The target was a transglutaminase-like superfamily protein from Eubacteriales.

Target sequence: MQDIYKIAAAFRSAIEEAIRNGEIRKMASFPMGCCGMASDLLQRYLFEQDVFTWYMSGRYGYGVNGESHAWLETMDGTVVDITGDQYKYKKLRFTEPVYVGLRTNGFHDKFELDEPKAYSREDDPFGGNHEFDLRYEVVMRYMKKCM

Starting binder sequence: MFEKLKKYFPEEDLEKLEKRLKKLKDKKIKKTFEEILEMNYRMLEIMDEDFKEEAIKQWREVVRDFIRKH

Computed backbone of the complex, before any changes:
């Protein structure tokens, strides 16, 4: 488990490059609205690198002003978040494009947590795994270029 | 408590962990690690059997590293 920050940073750069080249249109507003999808993709990559993570998600606030966010945590509780800067201009402000550290940082510890999830591929009753697999393969092409 | 963790850890490791947590002066670190233990336990109890072996292996390493550092 070498340099989780370096891995997360490379993965975000790969996503950004793929988006820049028009290869992931659903994520074109990255990091906005992409916290779940980016976390799912990174979870798969880390799993393939023998890094087990929990997919974390939660909500802050209620009603139309509520915020939701998703990120990863390793088995030792280290947060790995590559979309937290989508909150750069929001009241619950966070500016780090790539964060690796404690959850008790005044941002991640404000969310009311949902049930964490382990990596899983096969249980989408709506057939969404095909689209996920395609996006993952695109990102992996750019991972190889950036490394 | 540690009794339910015997399902996933050798008893010797749990005895070492319990001793280190009792001696740990930083109450915030202690509380945080105990919350992580509880979360990992709950999630392992409901996760797909295909992934359990690797998750348990990594969790054991996390615990052993904690014991060494503290």
């Amino acid at each position: 488990m070498q340099d989780i920050y370096k891995i997360a940073a490379a993965f975000r750069s790969a996503i950004e490059e793929a988006i820049r080249n028009g290869e992931i249109r659903k994520m074109a507003s990255f990091p906005m609205g992409c916290c779940g999808m980016a976390s799912d993709l990174l979870q798969r990559y880390l799993f393939e690198q023998d890094v087990f993570t929990w997919y974390m998600s939660g909500r802050y606030g209620y009603g139309v002003n509520g915020e939701s966010h998703a990120w990863l945590e390793t088995m030792d509780g280290t947060v790995v978040d590559i979309t937290g800067d989508q909150y750069k201009y929001k009241k619950l402000r966070f500016t780090e494009p790539v964060y690796v550290g404690l959850r008790t940082n005044g941002f991640h510890d404000k969310f009311e947590l949902d049930e964490p999830k382990a990596y899983s591929r096969e249980d989408d009753p709506f057939g969404g795994n095909h689209e996920f697999d395609l996006r993952y393969e695109v990102v992996m092409r750019y991972m190889k270029k950036c490394m | 408590m540690f009794e339910k963790l015997k399902k996933y850890f050798p008893e010797e490791d749990l005895e070492k962990l319990e001793k280190r947590l009792k001696k740990l002066k930083d109450k915030k670190i202690k509380k945080t690690f105990e919350e992580i233990l509880e979360m990992n336990y709950r999630m392992l109890e409901i996760m797909d059997e295909d992934f359990k072996e690797e998750a348990i292996k990594q969790w054991r390493e996390v615990v052993r590293d904690f014991i060494r550092k503290h």

Every structure and every shift in binding described here was computed, not measured.

In the first step, making N40L in the starting binder sent predicted binding sharply down. N40, in the binder's third helix, had hydrogen-bonded to target W54 and to the backbone of target M75, and had rested against both residues. The leucine variant could not be placed on the target with confidence. Leucine is close to asparagine in size but has no amide, so the loss of those hydrogen bonds was a likely cause. The starting design remained the reference for comparison.

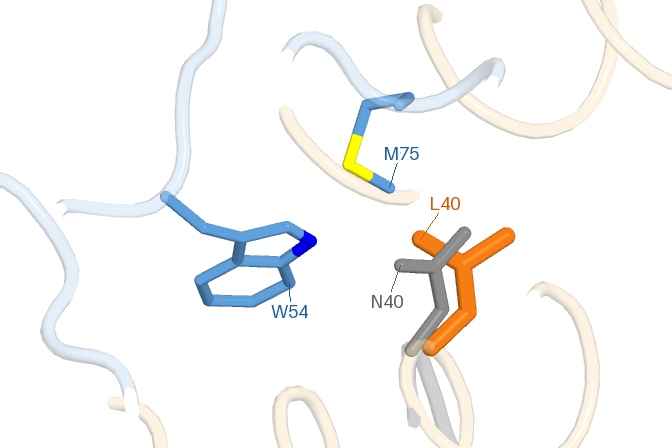
N40L beside target W54 and M75, with the variant laid onto the earlier pose, the old side chain in gray, the new one in orange and target residues in blue. In every panel, a dashed line is a polar contact in that particular model; the description keeps to bonds found in a majority of the models.

What the R42M, E54D and V62D variant did to predicted binding was reduce it greatly. Binder R42 had formed a salt bridge with target E115. In the fourth helix, binder E54 had only grazed target D50, while V62 had lain against target M75 and D76. No reliable pose emerged. Methionine could not keep the salt bridge, and an aspartate at 62 would have put a negative charge next to target D76. Either could have hurt, but the step did not separate the changes, and all were dropped.

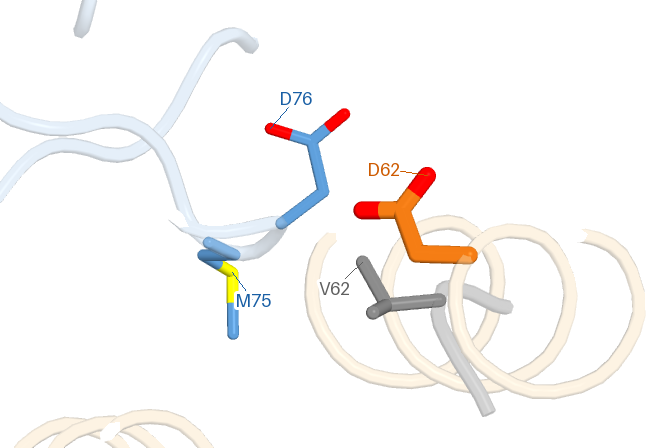
V62D with target M75 and D76.

The expectation for M39T, N40V and W59F together was much weaker binding. Binder M39 had reached across target W54, M56 and P116, N40 had supplied its hydrogen bonds, and W59 had leaned on target M75. The variant's position on the target was uncertain. Threonine and valine are short, branch at the beta carbon and suit helices poorly, so lost reach, lost hydrogen bonds and a less stable third helix were all plausible. No single change could be blamed from this step.

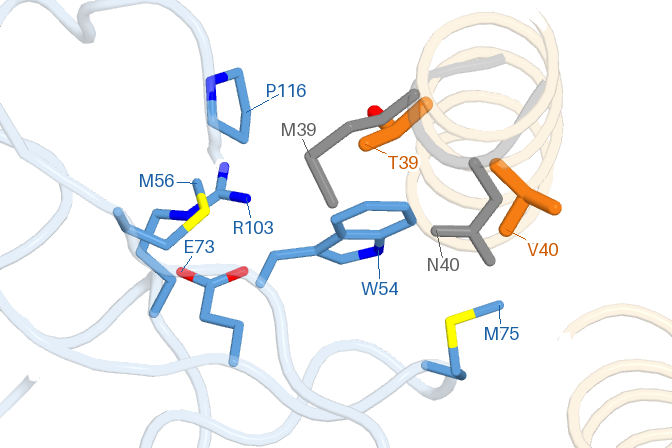
M39T and N40V, laid onto the earlier pose, with target W54, M56, E73, M75, R103 and P116.

With N40M alone, modelled binding dropped steeply. The asparagine's contacts with target W54 and M75 again gave way to a complex with no dependable arrangement. Methionine is flexible and can adapt to many nonpolar sites, so its failure suggested that this site needed the polar amide more than a pliable filler.

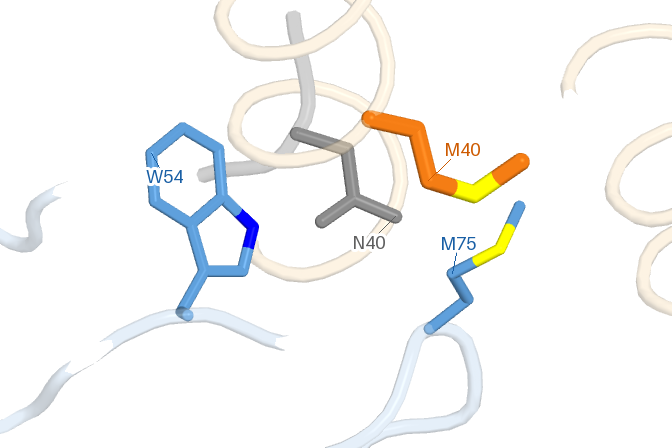
N40M with target W54 and M75.

The effect of N40V by itself was a large reduction in predicted binding. Valine could offer no side-chain hydrogen bond to target W54 or the M75 backbone, and the binder found no well-defined place on the target. This change was therefore enough to account for the earlier loss with M39T and W59F, although it did not show whether those two were harmless.

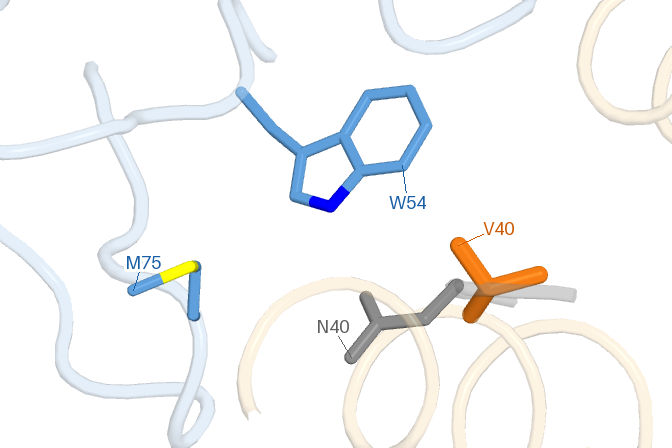
N40V with target W54 and M75.

V62Y was expected to leave binding about unchanged. The tyrosine lay against target M75 and D76 just as the valine had, while binder N40 lost its packing against target W54. Position 62 seemed to have room for a much larger side chain, but the ring found no additional partner. The reference kept its valine.

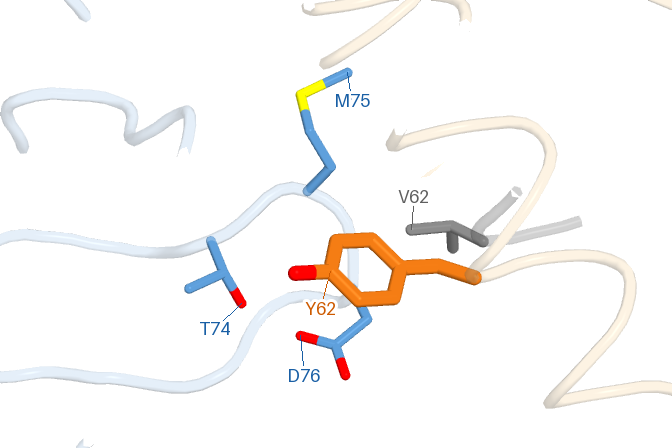
V62Y with target T74, M75 and D76.

When Q58E was made, predicted binding went down. Binder Q58, in the fourth helix, had hydrogen-bonded to the backbone of target D50 and F52 and had packed against F52. The glutamate variant gave no trustworthy pose. Glutamate has nearly the same shape as glutamine, but it cannot donate a hydrogen bond to a backbone carbonyl, and it would have brought a negative charge close to target D50. Both effects probably worked against it.

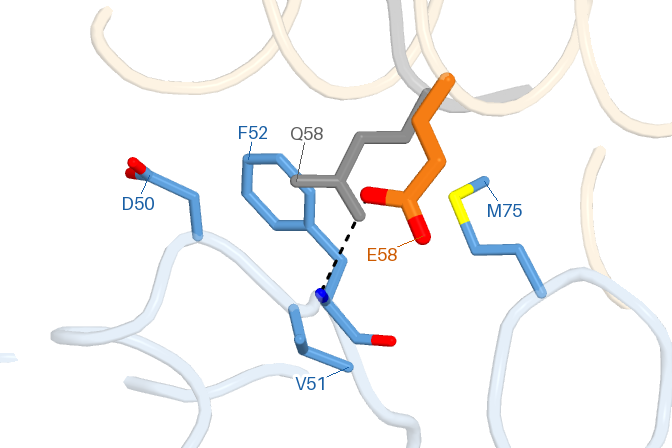
Q58E with target D50, V51, F52 and M75.

What N40A did to computed binding was reduce it, though less severely than the earlier replacements at this position. Alanine removed the amide that had engaged target W54 and M75, and the binder's placement was again in doubt. Because alanine is small and favors helices, crowding or helix strain could hardly explain this loss. The missing polar group was what all the N40 variants shared, with bulk perhaps adding a further penalty.

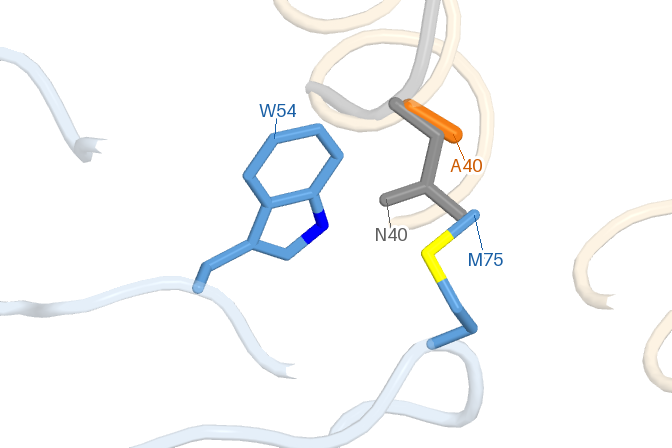
N40A, laid onto the earlier pose, with target W54 and M75.

The prediction for D65E was much stronger binding. Position 65 sat late in the binder's fourth helix, and neither aspartate nor glutamate made steady contact with the target there, so the contacts did not explain the gain. Glutamate keeps the charge and is better suited to a helix, so it may have steadied the segment carrying Q58, W59 and V62. The D65E variant became the reference.

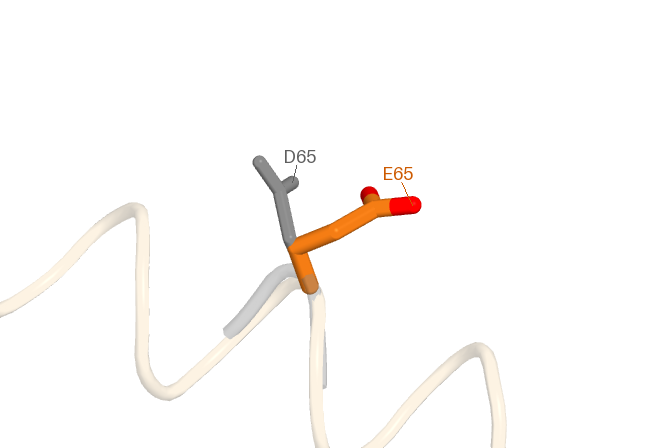
D65E, with no target residue near enough to be drawn.

Adding I36Q, A55F and Q58R to that reference made predicted binding fall a long way. Binder I36 had rested on target D76 and G77, A55 had sat against target F52, and Q58 had held the backbone of target D50 and F52. The variant could not be positioned reliably. A phenylalanine might not have fitted where a methyl group met F52, arginine might have overshot the glutamine's backbone partners, and position 36 became polar. Their shares of the loss were unknown, and none was kept.

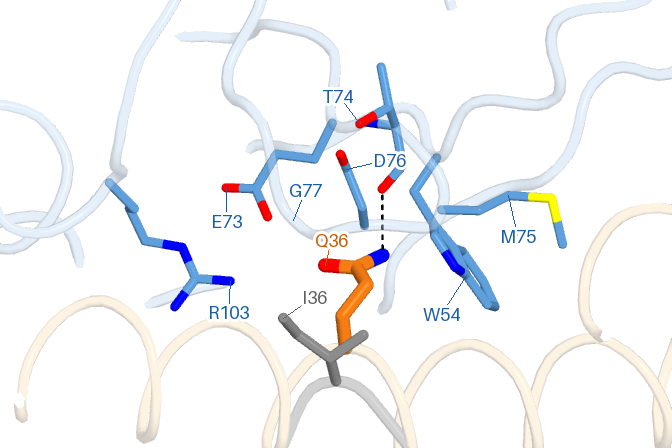
I36Q with target W54, M75, D76, G77 and neighboring residues.

Relative to the same reference, R42K greatly reduced modelled binding. The lysine kept the salt bridge to target E115 and also touched target W54. Elsewhere, binder Q58 lost its hydrogen bond to the backbone of target F52, and binder D48 came close to the like-charged target E122. The local contacts did not account for so large a drop. Those more distant shifts may have contributed, and arginine stayed.

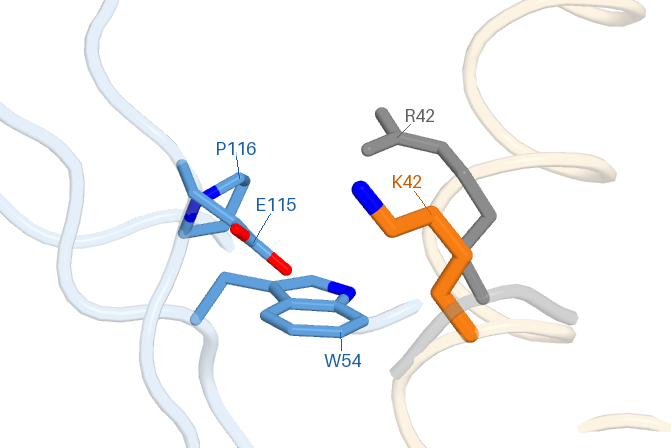
R42K with target W54, E115 and P116.

The combination of R42I, M43D and F51W was expected to weaken binding severely. Besides the bridge from binder R42 to target E115, it disturbed two nonpolar contacts: binder M43 had spread over target W54, P116, K117 and A118, and binder F51 had met target F47 and F52. No convincing pose was found. Placing a charged aspartate on the largely nonpolar patch under M43 looked especially costly, but the lost bridge and the larger ring at 51 could also have mattered.

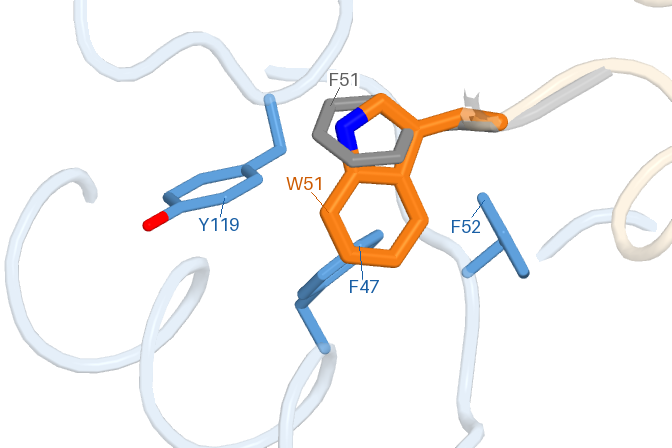
F51W, laid onto the earlier pose, with target F47, F52 and Y119.

With E35R, I46E and W59F made together, predicted binding went up. Positions 35 and 46, both in the binder's third helix, had previously made no steady contact with the target. The new R35 sat near the like-charged target R103, E46 just brushed target A118, and F59 stayed against target M75 as the tryptophan had.

None of those contacts was an obvious gain, but the surrounding interface rearranged. Binder M43 left target P116 and K117 and picked up F52 and T53, binder R42 settled against target W54, and binder N40 lost its hydrogen bond to W54. That repacking may have been the benefit, though no one change could be credited. All three were carried into the new reference.

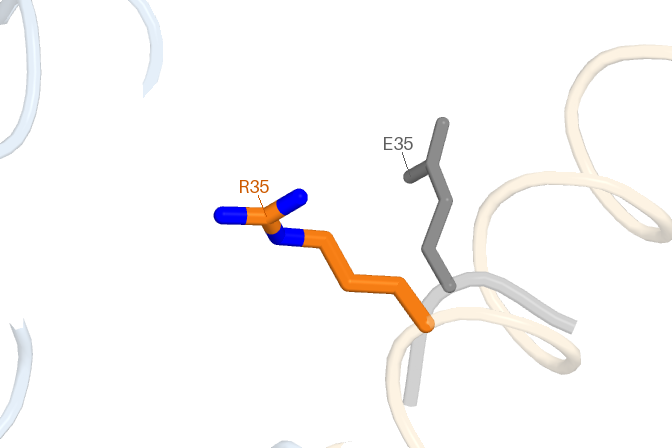
E35R, with no target residue close enough to appear.

What the I36T, F51W and A55P variant did to predicted binding was cut it heavily. The pose shifted. Binder position 36 moved from target G77 to D76, the tryptophan at 51 only skimmed target F47 where phenylalanine had packed against it, and P55 remained on target F52. Binder M43 slid from target F52 and T53 toward E115 and P116, and R42 left target W54. Binder N40 regained its hydrogen bond to W54, which evidently did not compensate. Proline could have distorted the fourth helix, but its part was not isolated, and the reference stood.

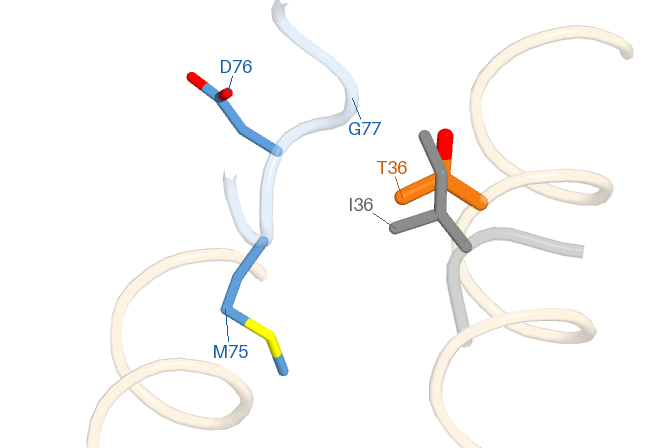
I36T with target M75, D76 and G77.

F51K was expected to strengthen binding. The phenylalanine, near the start of the binder's fourth helix, had packed only against target F47. The lysine lay along both target F47 and F52, hydrogen-bonded to the backbone of target F47 and E48, and formed a salt bridge with target D50. This site seemed to suit a side chain with a nonpolar stem for the rings and a positive tip for the backbone carbonyls and the carboxylate.

The neighboring binder loop also engaged, with M47 and D48 meeting target F47 and D48 pairing with target R121. These gains apparently outweighed the lysine's own closeness to R121 and the loss of binder I36's contact with target G77. The F51K variant became the reference.

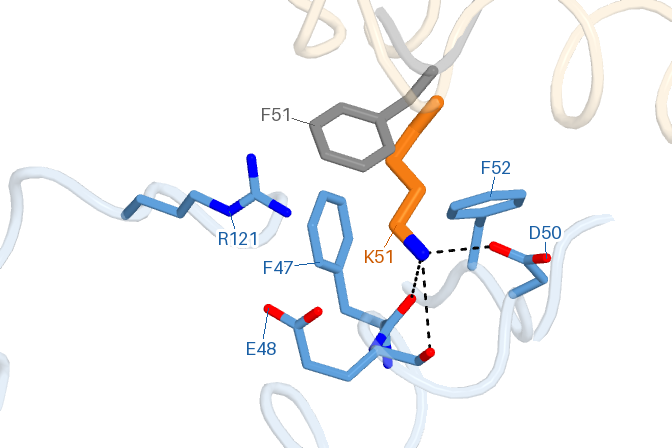
F51K with target F47, E48, D50, F52 and R121.

Making T32R, R42K and V62I in this design sent computed binding far down. The binder adopted a different pose. Its T32 had made no steady target contact, whereas R32 paired with target D123, lay against P125 and approached the like-charged R44. Binder K42 had no steady partner in place of the arginine's bridge to target E115, and I62 met target Y119 and F126 instead of M75 and D76. The new contacts thus came at the expense of established ones, and the changes were not kept.

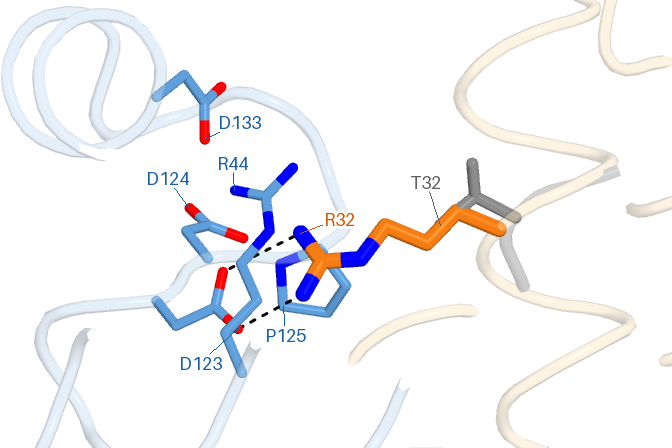
T32R, with the old binder laid onto the new pose, among target R44, D123, D124, P125 and D133.

On its own in the current reference, R42K did essentially nothing to predicted binding. The arginine's salt bridge to target E115 disappeared, and the lysine made no steady target contact. The same change had been very costly in an earlier design even with the bridge intact, so the bridge alone could not explain either result. The added contacts around binder K51 may have made position 42 less critical. R42 was retained.

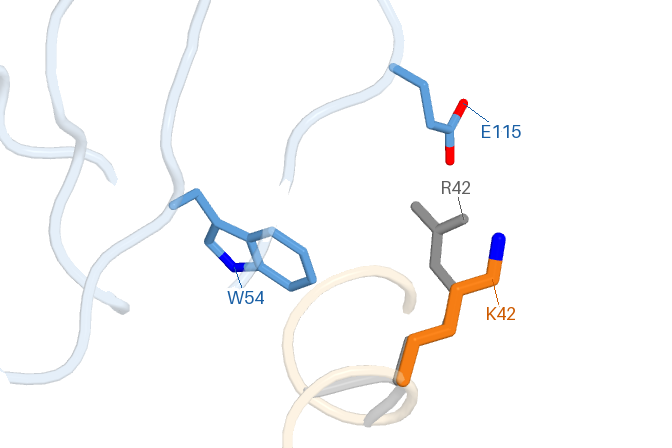
R42K with target W54 and E115.

The expectation for V62I alone was no real difference in binding. Isoleucine rested on target M75 and D76 as valine had, consistent with the tolerance seen for tyrosine, and the reference was unchanged. Since R42K and V62I were each neutral here, the earlier switch of pose pointed to T32R or to the changes acting in combination.

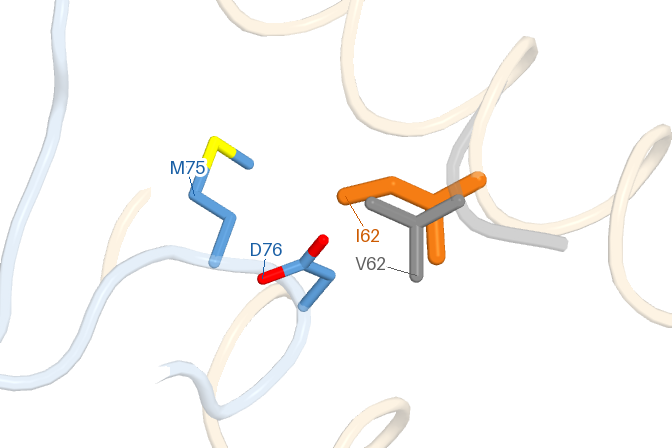
V62I with target M75 and D76.

With D50E in the binder, predicted binding stayed put. Binder D50, in the fourth helix, had formed a salt bridge with target R121, whereas the longer glutamate made no steady contact. That bridge appeared dispensable, perhaps because binder D48 also paired with R121 in the reference. The change was not adopted.

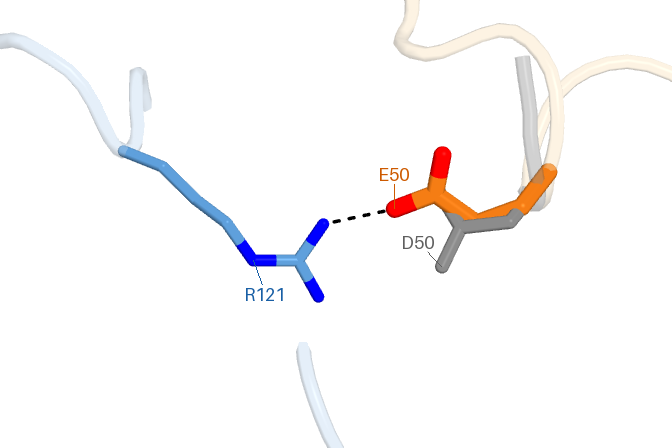
D50E with target R121.

The best design overall was the reference established by F51K, which carried E35R, I46E, F51K, W59F and D65E. It was predicted to bind far better than the starting design, and its interface was modelled with confidence.

Final binder sequence: MFEKLKKYFPEEDLEKLEKRLKKLKDKKIKKTFERILEMNYRMLEEMDEDKKEEAIKQFREVVREFIRKH

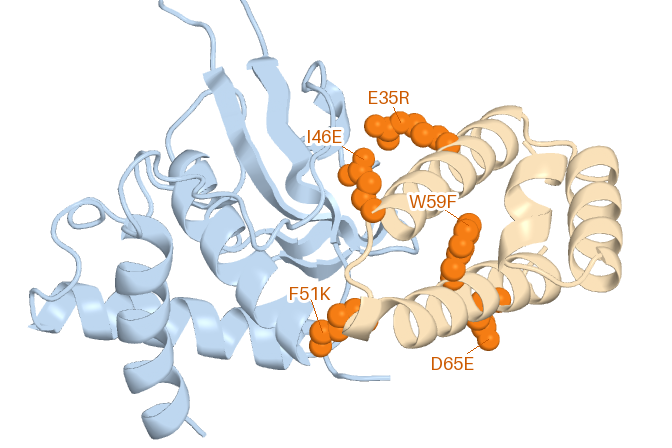
The whole final complex, with the target in pale blue, the binder in pale orange and the side chains that differ from the start as orange spheres.

For this target, the predictions favored a binder that covered F47, F52, W54 and M75 with nonpolar groups and met the nearby backbone with well-placed hydrogen-bond donors. The clearest preference was for asparagine at binder position 40, whose bond to the target M75 backbone persisted in the final design. Glutamine at 58 suited the backbone of target D50, and lysine at 51 served the rings, backbone and negative charge around target F47 to F52. Binder M39, M43, M47, A55 and F59 supplied the nonpolar cover, although none was tested alone. Position 62 accepted valine, isoleucine or tyrosine, and glutamate was strongly preferred to aspartate at 65 despite making no steady contact.

The predictions argued against nonpolar residues at binder position 40 and glutamate at 58. Less firmly, because the changes came in groups, they disfavored aspartate at 43 or 62, tryptophan at 51, phenylalanine or proline at 55, and arginine at 32. The salt bridges from binder R42 to target E115 and from binder D50 to target R121 could each be lost from the final design at little predicted cost, but arginine remained the safer choice at 42 because tolerance of lysine depended on the rest of the binder.